A tryptophan on a β-strand is the landmark of this site, with hydrophobic and charged side chains on the strands and loops around it. The target is the [ribosomal protein bS18]-alanine N-acetyltransferase of Neptunicella marina, and the binder is an antibody Fv. All structures and outcomes here come from computation, with nothing measured at the bench.

Target: MSYANFLSCLSGKYFAFVAYQNEQLVGLYLAHQVLDELTLIEVGVAPEYRGKGYGKALMQHFEQQGVKRGAQQFWLEVRESNHIAIALYQSLDFSEIEIRKNYYPSENGHENAVVMSKFTF

Starting design: VH: QVQLVQSGAEVKKPGASVKVSCRASGYDFTEYPISWVRQAPGQGLEWMGWINPERGKADYSQKLQGRVTMTTDTSTNTVYMELRTLQSDDTAVYYCARLVGHPYFPGRFFAMDVWGQGTTVTVSS VL: DVVMTQSPLSLPVTLGQPASISCRSSQSLLDKYRRNLLNWFQQGPGQSPRRLIYKASRRFSGVPDRFSGSGSGTDFTLKISRVEAEDVGVYYCMQNFDERFTFGGGTKVEIK

The predicted pose of the binder on its target:
Amino acid sequence: MSYANFLSCLSGKYFAFVAYQNEQLVGLYLAHQVLDELTLIEVGVAPEYRGKGYGKALMQHFEQQGVKRGAQQFWLEVRESNHIAIALYQSLDFSEIEIRKNYYPSENGHENAVVMSKFTF
Amino acid sequence: QVQLVQSGAEVKKPGASVKVSCRASGYDFTEYPISWVRQAPGQGLEWMGWINPERGKADYSQKLQGRVTMTTDTSTNTVYMELRTLQSDDTAVYYCARLVGHPYFPGRFFAMDVWGQGTTVTVSS
Amino acid sequence: DVVMTQSPLSLPVTLGQPASISCRSSQSLLDKYRRNLLNWFQQGPGQSPRRLIYKASRRFSGVPDRFSGSGSGTDFTLKISRVEAEDVGVYYCMQNFDERFTFGGGTKVEIK
């Protein structure tokens, strides 16, 4: 799986990569860096590639890029109902740190966000 | 190249006001708050307050509350600090400094990463 | 307000020798995200302060590796492993745990 750097359109504190397999879009992620901390803003796998380990590969690439850039701590937020993503992040040694009540819109009003973090050391 | 360039030295009498400017360049002005710090002759650094250019919201030290006002002009990427009712102990070098923080967690600033050259304000009778 | 206390106030050092500066806070600077919210600055004679260390131990880009920060909670240390002529000046710690930042009183490093 190959990765292409997507140039930041806002500032040098963002970076993004798009992943391809056989010239087909597999997924992408967008990250934000402040000093030695990185936040995963977006991560997504194209529908036809879901359930095949590409989400883990994207996260591993994000972490490798973060370490290369001097990150010592990673952050993300995820819908509380997204059990698949939470399990993935936990398998990569992210820990739940905090719940943000009613953070995300949903069909029945709002949904909580789980804030997760991982140290690189 | 990120820079903060301040207005020139001022000499004031007690009871007057001073307005010091700090012009930012080399970065997106609205993404970083500016802090003001002063240093009296032979003394240490004293934090005065900060202003967020995006929302125009400011917070001031307790000591200076009511005497200091900070404003921004986003068309010129400039922050202004006005200190009113000057007294002799307001004689100092006044610095602006850019604040760096975590954008996704409230109100947490890690560092003052870029400093202006300083503006000497002398208050003498 | 959080009170920051530095020692010593003056530190004469021989070129090439180590220097150690202490900073103590009146309350813990360790936040709920496991970050020690303490900065170090250096101010050369006649100069603006400049950044050295954030989060107690992290060097800013361009800061020589002879500078190191350590400590957690209330007790922090800045060390210079081999003092050079350009290291003279006043060193300040600053807490950014509280929204109203406070500085230590400063430590003057000079060559004897």

Numbering runs sequentially along each chain, with no antibody scheme. Each round is compared with the working design, the best so far.

## Round 1: Heavy-chain 106, light-chain 54

We swap heavy-chain Pro106 to Leu and light-chain Tyr54 to Trp. The CDR-H3 proline grazes target Arg100. The framework tyrosine rests against target Leu35 and Asp36, hydrogen-bonding to the latter's backbone.

For this variant, predicted affinity declines. Trp54 keeps similar contacts, while Leu106 finds no lasting partner. Losing proline's stiffness may hurt, but neither swap is isolated.

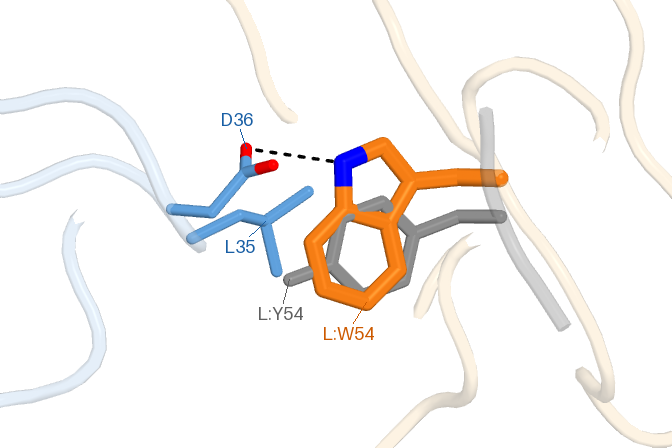
Light-chain Tyr54 to Trp beside target Leu35 and Asp36, with the old side chain gray, the new one orange and target residues blue. In every panel, a dashed line is a polar contact in that particular model; the text goes by what most predictions agree on, which may be fewer bonds.

## Round 2: Heavy-chain 105, light-chain 33 and 35

We swap heavy-chain Phe105 to Glu, light-chain Tyr33 to Leu and light-chain Arg35 to Ala. Both rings lie against target Trp75, and the tyrosine hydrogen-bonds to target Glu98. The CDR-L1 arginine forms a salt bridge with target Glu37.

With these swaps, the target is expected to find a far looser partner. The complex cannot be modelled reliably, perhaps because aromatic packing and a charge pair vanish together.

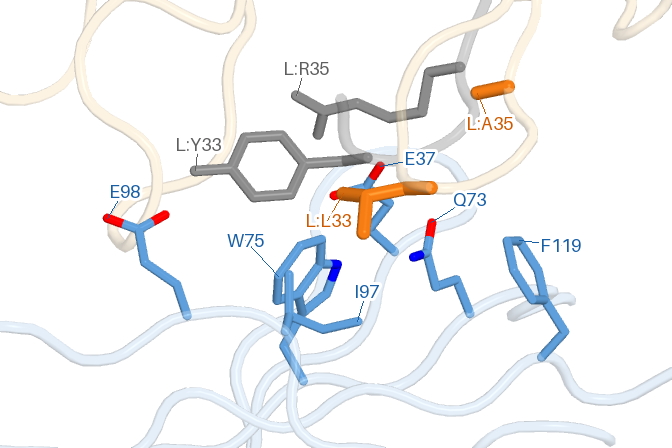
Light-chain Tyr33 to Leu and Arg35 to Ala near target Glu37, Trp75 and Glu98.

## Round 3: Heavy-chain 31, light-chain 33 and 54

We swap heavy-chain Glu31 to Trp, light-chain Tyr33 to Arg and light-chain Tyr54 to His. The glutamate pairs with target Lys13; the tyrosines touch target Trp75, Ile97 and Glu98, and Leu35 and Asp36, respectively.

The predicted outcome is a loss of affinity. Trp31 lies against target Lys13 and Tyr14, Arg33 pairs with Glu98 but leaves Ile97, and His54 lets go of Asp36. The new contacts apparently fail to repay those surrendered.

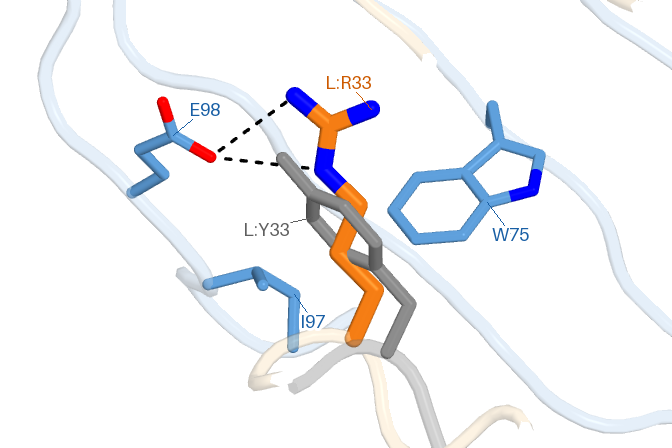
Light-chain Tyr33 to Arg with target Trp75, Ile97 and Glu98.

## Round 4: Glycine at light-chain 35

We swap only light-chain Arg35 to Gly, removing a salt-bridge partner of target Glu37.

Modelled binding appears greatly diminished, and no dependable docking emerges. The charge pair probably anchors the light chain, though glycine may also loosen the loop.

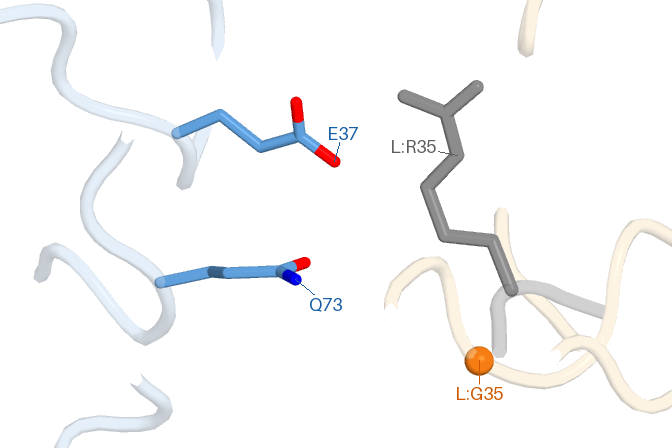
Light-chain Arg35 to Gly near target Glu37 and Gln73.

## Round 5: Tyrosine at light-chain 35

Now we swap light-chain Arg35 to Tyr, again replacing the partner of target Glu37.

This variant's predicted engagement with the target fades, though less than with glycine. Tyr35 touches and hydrogen-bonds to target Glu37 and Gln73. A large polar side chain seems to substitute only partly for a positive charge.

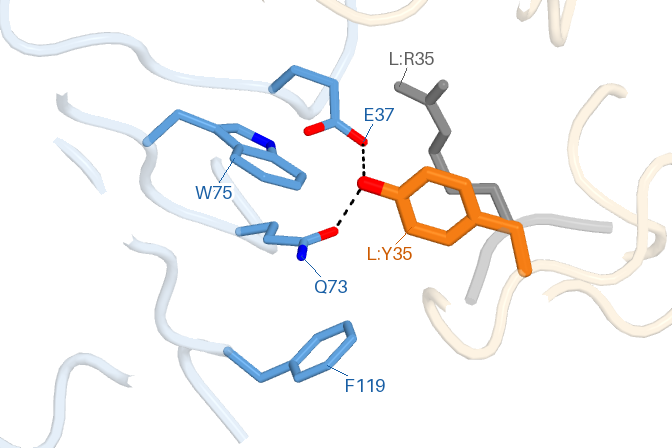
Light-chain Arg35 to Tyr with target Glu37, Gln73 and Trp75.

## Round 6: Heavy-chain 31, 103 and 104

We swap heavy-chain Glu31 to Ser, Pro103 to Ser and Tyr104 to Trp. These respectively pair with target Lys13, brush His32 and make a backbone hydrogen bond to Arg100.

The prediction is that binding stays about the same, so we keep the working design. Ser31 hydrogen-bonds to target Lys13, Ser103 holds nothing, and Trp104 meets Ile41. Gains and losses may cancel.

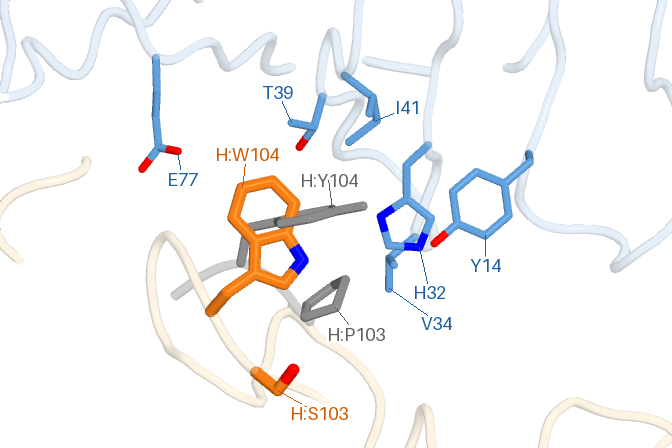
Heavy-chain Tyr104 to Trp and Pro103 to Ser near target His32, Thr39 and Ile41.

## Round 7: Leucine at heavy-chain 104

We swap heavy-chain Tyr104 to Leu. The tyrosine's contribution is a backbone hydrogen bond with target Arg100.

For this variant, computed affinity improves, and it becomes the working design. Leu104 keeps that bond and nestles among target Thr39, Trp75, Leu76 and Glu77, while heavy-chain His102 and Pro103 gain packing. Leucine's compact, branched shape probably fits where a ring cannot settle.

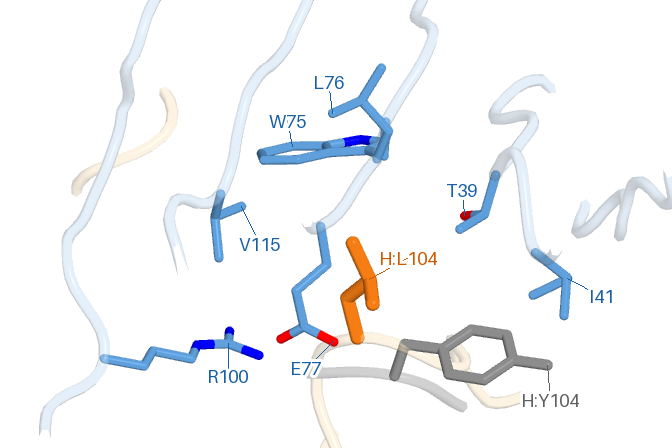
Heavy-chain Tyr104 to Leu among target Thr39, Trp75, Leu76 and Glu77.

## Round 8: Heavy-chain 32, light-chain 58 and 60

We swap heavy-chain Tyr32 to Asp, light-chain Arg58 to His and light-chain Phe60 to Tyr. The CDR-H1 tyrosine leans on target Lys13. In CDR-L2, the arginine bonds with target Asp36 and Gln72, and the phenylalanine covers Leu35.

With these swaps, the target should find a tighter partner by prediction, and we carry them all forward. Asp32 forms a salt bridge with target Lys13, His58 hydrogen-bonds to Asp36 and Gln72, and Tyr60 still covers Leu35. The new charge pair is a plausible cause, but the swaps share the credit.

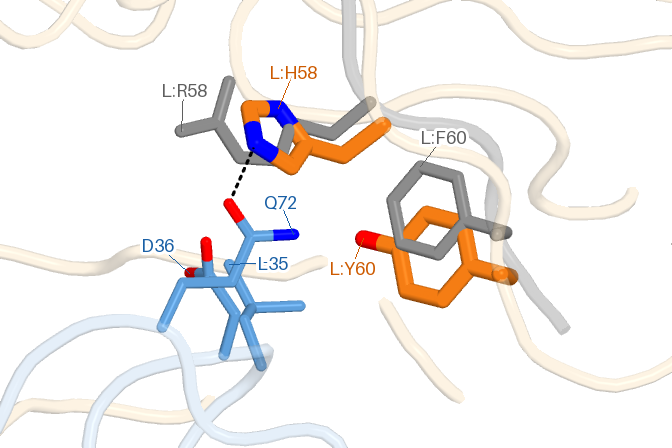
Light-chain Arg58 to His and Phe60 to Tyr with target Leu35, Asp36 and Gln72.

## Round 9: Heavy-chain 104 and 105, light-chain 60

We swap heavy-chain Leu104 to Tyr, heavy-chain Phe105 to Met and light-chain Tyr60 to Phe. Both heavy-chain residues press against target Trp75, and the tyrosine against Leu35.

The predicted outcome is a large loss of affinity. Met105 reaches target Thr39 and Trp75 and Phe60 retains Leu35, but Tyr104 only skims the surface. Heavy-chain His102 and Pro103 also lose packing, suggesting that the loop's fit is disturbed.

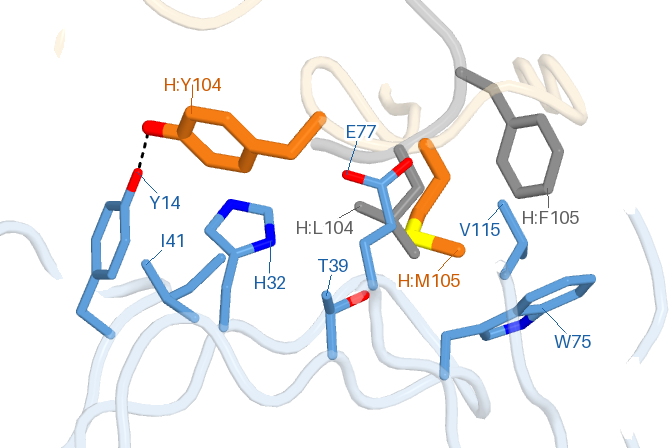
Heavy-chain Leu104 to Tyr and Phe105 to Met near target Thr39, Trp75 and Glu77.

## Round 10: Heavy-chain 100 and 103, light-chain 60

We swap heavy-chain Val100 to Leu, heavy-chain Pro103 to His and light-chain Tyr60 to Arg. These touch, in turn, target Val34; His32, Thr39 and Ile41; and Leu35.

Modelled binding appears diminished. Leu100 spans target Val34 and Leu35, and His103 keeps proline's partners, but Arg60 loses its hold. Replacing a ring with a charge beside a hydrophobic residue may be the cost.

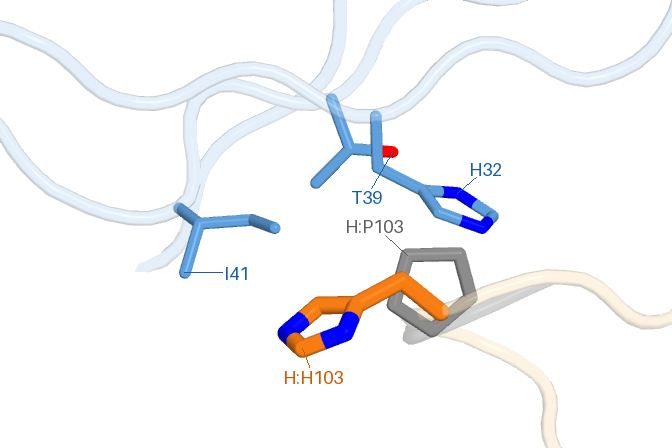
Heavy-chain Pro103 to His against target His32, Thr39 and Ile41.

## Round 11: Heavy-chain 105 and 110, light-chain 54

We swap heavy-chain Phe105 to Val, heavy-chain Phe110 to Met and light-chain Tyr54 to Gly. Phe105 contacts target Trp75, Phe110 lightly touches Val34, Leu35 and Glu37, and Tyr54 holds Leu35 and Asp36.

Predicted engagement fades sharply. Met110 settles against target Val34 and Leu35, but Val105 leaves Trp75 and Gly54 leaves Asp36. The smaller residues probably cannot fill the space the rings occupied.

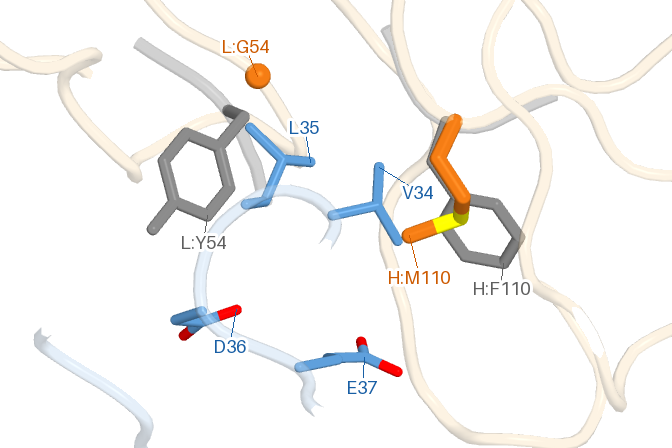
Heavy-chain Phe110 to Met and light-chain Tyr54 to Gly near target Val34, Leu35 and Asp36.

## Round 12: Heavy-chain 100, 101 and 110

We swap heavy-chain Val100 to Ala, Gly101 to Leu and Phe110 to His. The valine sits against target Val34, which the other two just brush.

The prediction is that binding weakens greatly. Ala100 nearly loses target Val34, Leu101 adds little, and His110 meets Val34 and Leu35. These modest changes hardly explain such a drop; the loop may need glycine's flexibility.

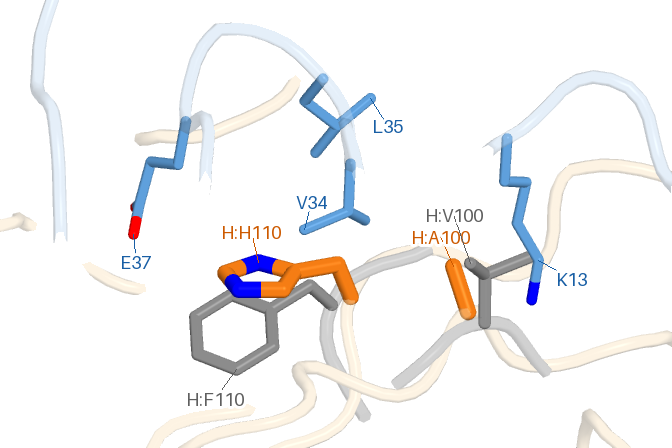
Heavy-chain Phe110 to His and Val100 to Ala near target Val34 and Leu35.

## Round 13: Tyrosine at heavy-chain 104

We swap heavy-chain Leu104 to Tyr alone. The leucine sits among target Thr39, Trp75, Leu76 and Glu77.

For this variant, predicted affinity declines. The binder shifts, Tyr104 has no stable contact, and heavy-chain Phe105 takes over some of leucine's partners. Heavy-chain Glu31 also loses its bridge to target Lys13. A poor local fit seems to unsettle distant contacts.

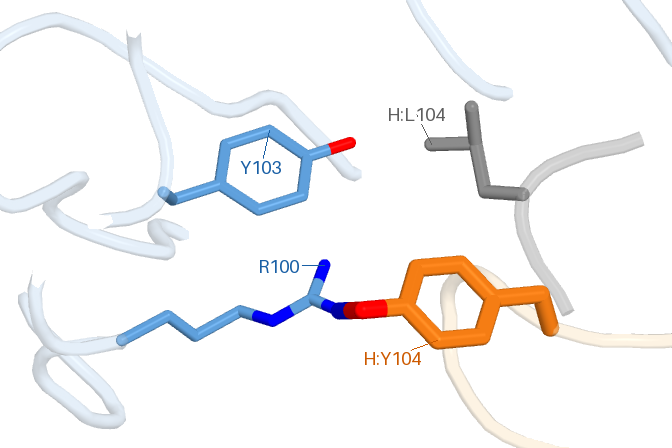
Heavy-chain Leu104 to Tyr near target Arg100 and Tyr103, with the old binder overlaid on the new pose.

## Round 14: Heavy-chain 31 and 104

We swap heavy-chain Glu31 to Asp and Leu104 to Val, shortening the residues that hold target Lys13 and the patch around Trp75.

With these swaps, the target is expected to find a much looser partner. The binder moves, leaving Asp31 only faint contact with target Ser11 and Lys13, and Val104 with Arg100. Each keeps its chemistry but may lack the necessary reach.

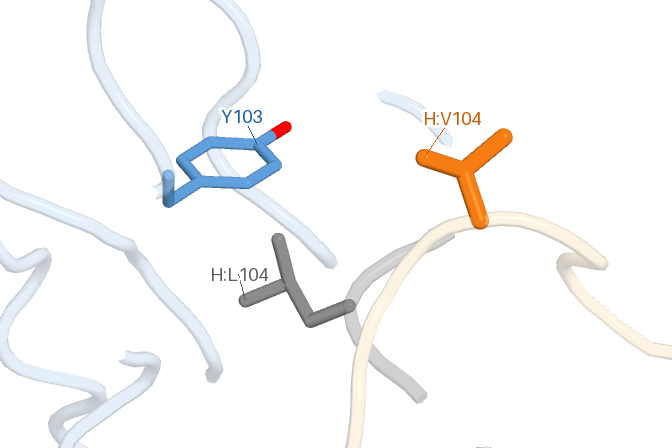
Heavy-chain Leu104 to Val near target Tyr103, with the old binder overlaid on the new pose.

## Round 15: Heavy-chain 100, light-chain 34

We swap heavy-chain Val100 to Leu and light-chain Arg34 to Gly. The valine touches target Val34. The arginine, initially against target Phe119, now has no regular partner.

The predicted outcome is a gain of affinity, and both swaps join the working design. Leu100 still meets target Val34 and Gly34 touches nothing, so contacts do not explain the gain. Leu100 also appeared in round 10's loss, and neither swap can claim sole credit.

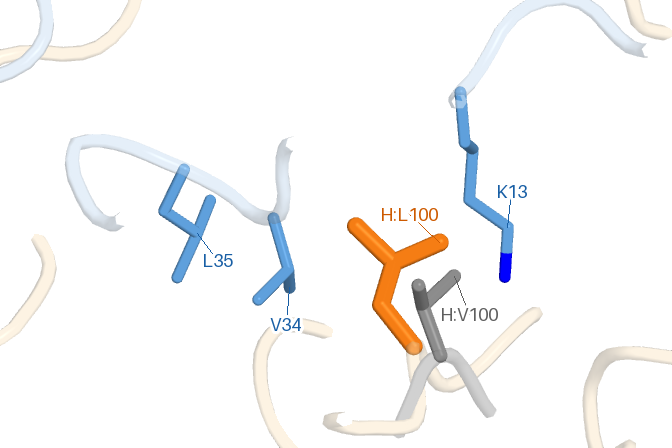
Heavy-chain Val100 to Leu near target Lys13, Val34 and Leu35.

## Round 16: Heavy-chain 101 and 102

We swap heavy-chain Gly101 to Tyr and His102 to Asn. The glycine skims target Lys13, His32 and Val34. The histidine lies against target Val34, Glu37 and Trp75, hydrogen-bonding to the glutamate.

Modelled binding appears greatly diminished. Tyr101 makes a backbone hydrogen bond with target Lys13, and Asn102 keeps the Glu37 bond but loses Trp75. Heavy-chain Pro103 loses its packing too. As in round 12, bulk in place of glycine may distort the loop.

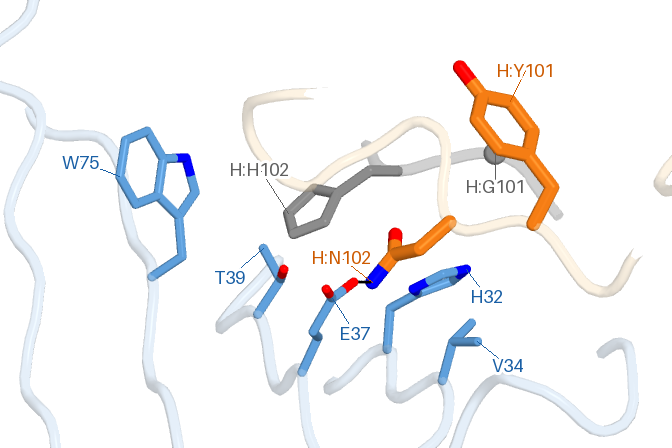
Heavy-chain His102 to Asn and Gly101 to Tyr near target Val34, Glu37 and Trp75.

## What this target wants

The best design comes from round 15. It carries heavy-chain Asp32, Leu100 and Leu104 with light-chain Gly34, His58 and Tyr60, and is predicted to bind far better than the start, with a confidently modelled interface.

Final design: VH: QVQLVQSGAEVKKPGASVKVSCRASGYDFTEDPISWVRQAPGQGLEWMGWINPERGKADYSQKLQGRVTMTTDTSTNTVYMELRTLQSDDTAVYYCARLLGHPLFPGRFFAMDVWGQGTTVTVSS VL: DVVMTQSPLSLPVTLGQPASISCRSSQSLLDKYGRNLLNWFQQGPGQSPRRLIYKASHRYSGVPDRFSGSGSGTDFTLKISRVEAEDVGVYYCMQNFDERFTFGGGTKVEIK

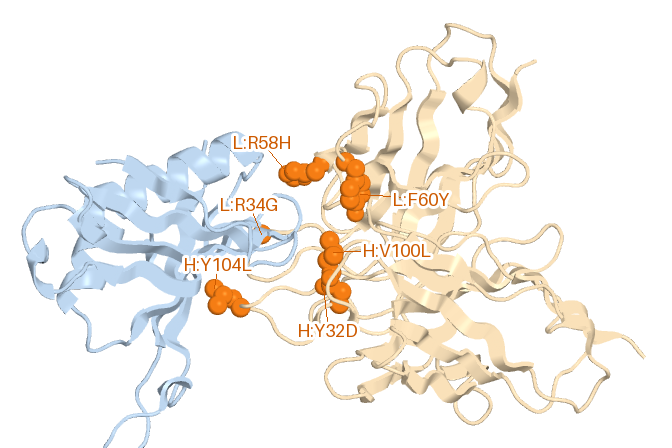
The final complex, with the target pale blue, the binder pale orange and side chains that differ from the start as orange spheres.

The predictions favor close packing around target Trp75, supplied by heavy-chain His102, Leu104 and Phe105 and light-chain Tyr33. They also favor hydrophobic cover for target Val34 and Leu35, from heavy-chain Leu100 and Phe110 and light-chain rings at 54 and 60. Complementary charges complete the interface: heavy-chain Glu31 and Asp32 face target Lys13, while light-chain Arg35 and Lys55 meet Glu37, the lysine also reaching Asp36.

The firmest lessons, from single swaps, are to keep arginine at light-chain 35 and prefer leucine to tyrosine at heavy-chain 104. More tentatively, combined swaps argue against enlarging heavy-chain Gly101, shortening heavy-chain Glu31 and Leu104 together, or stripping the rings from around target Trp75 and Leu35.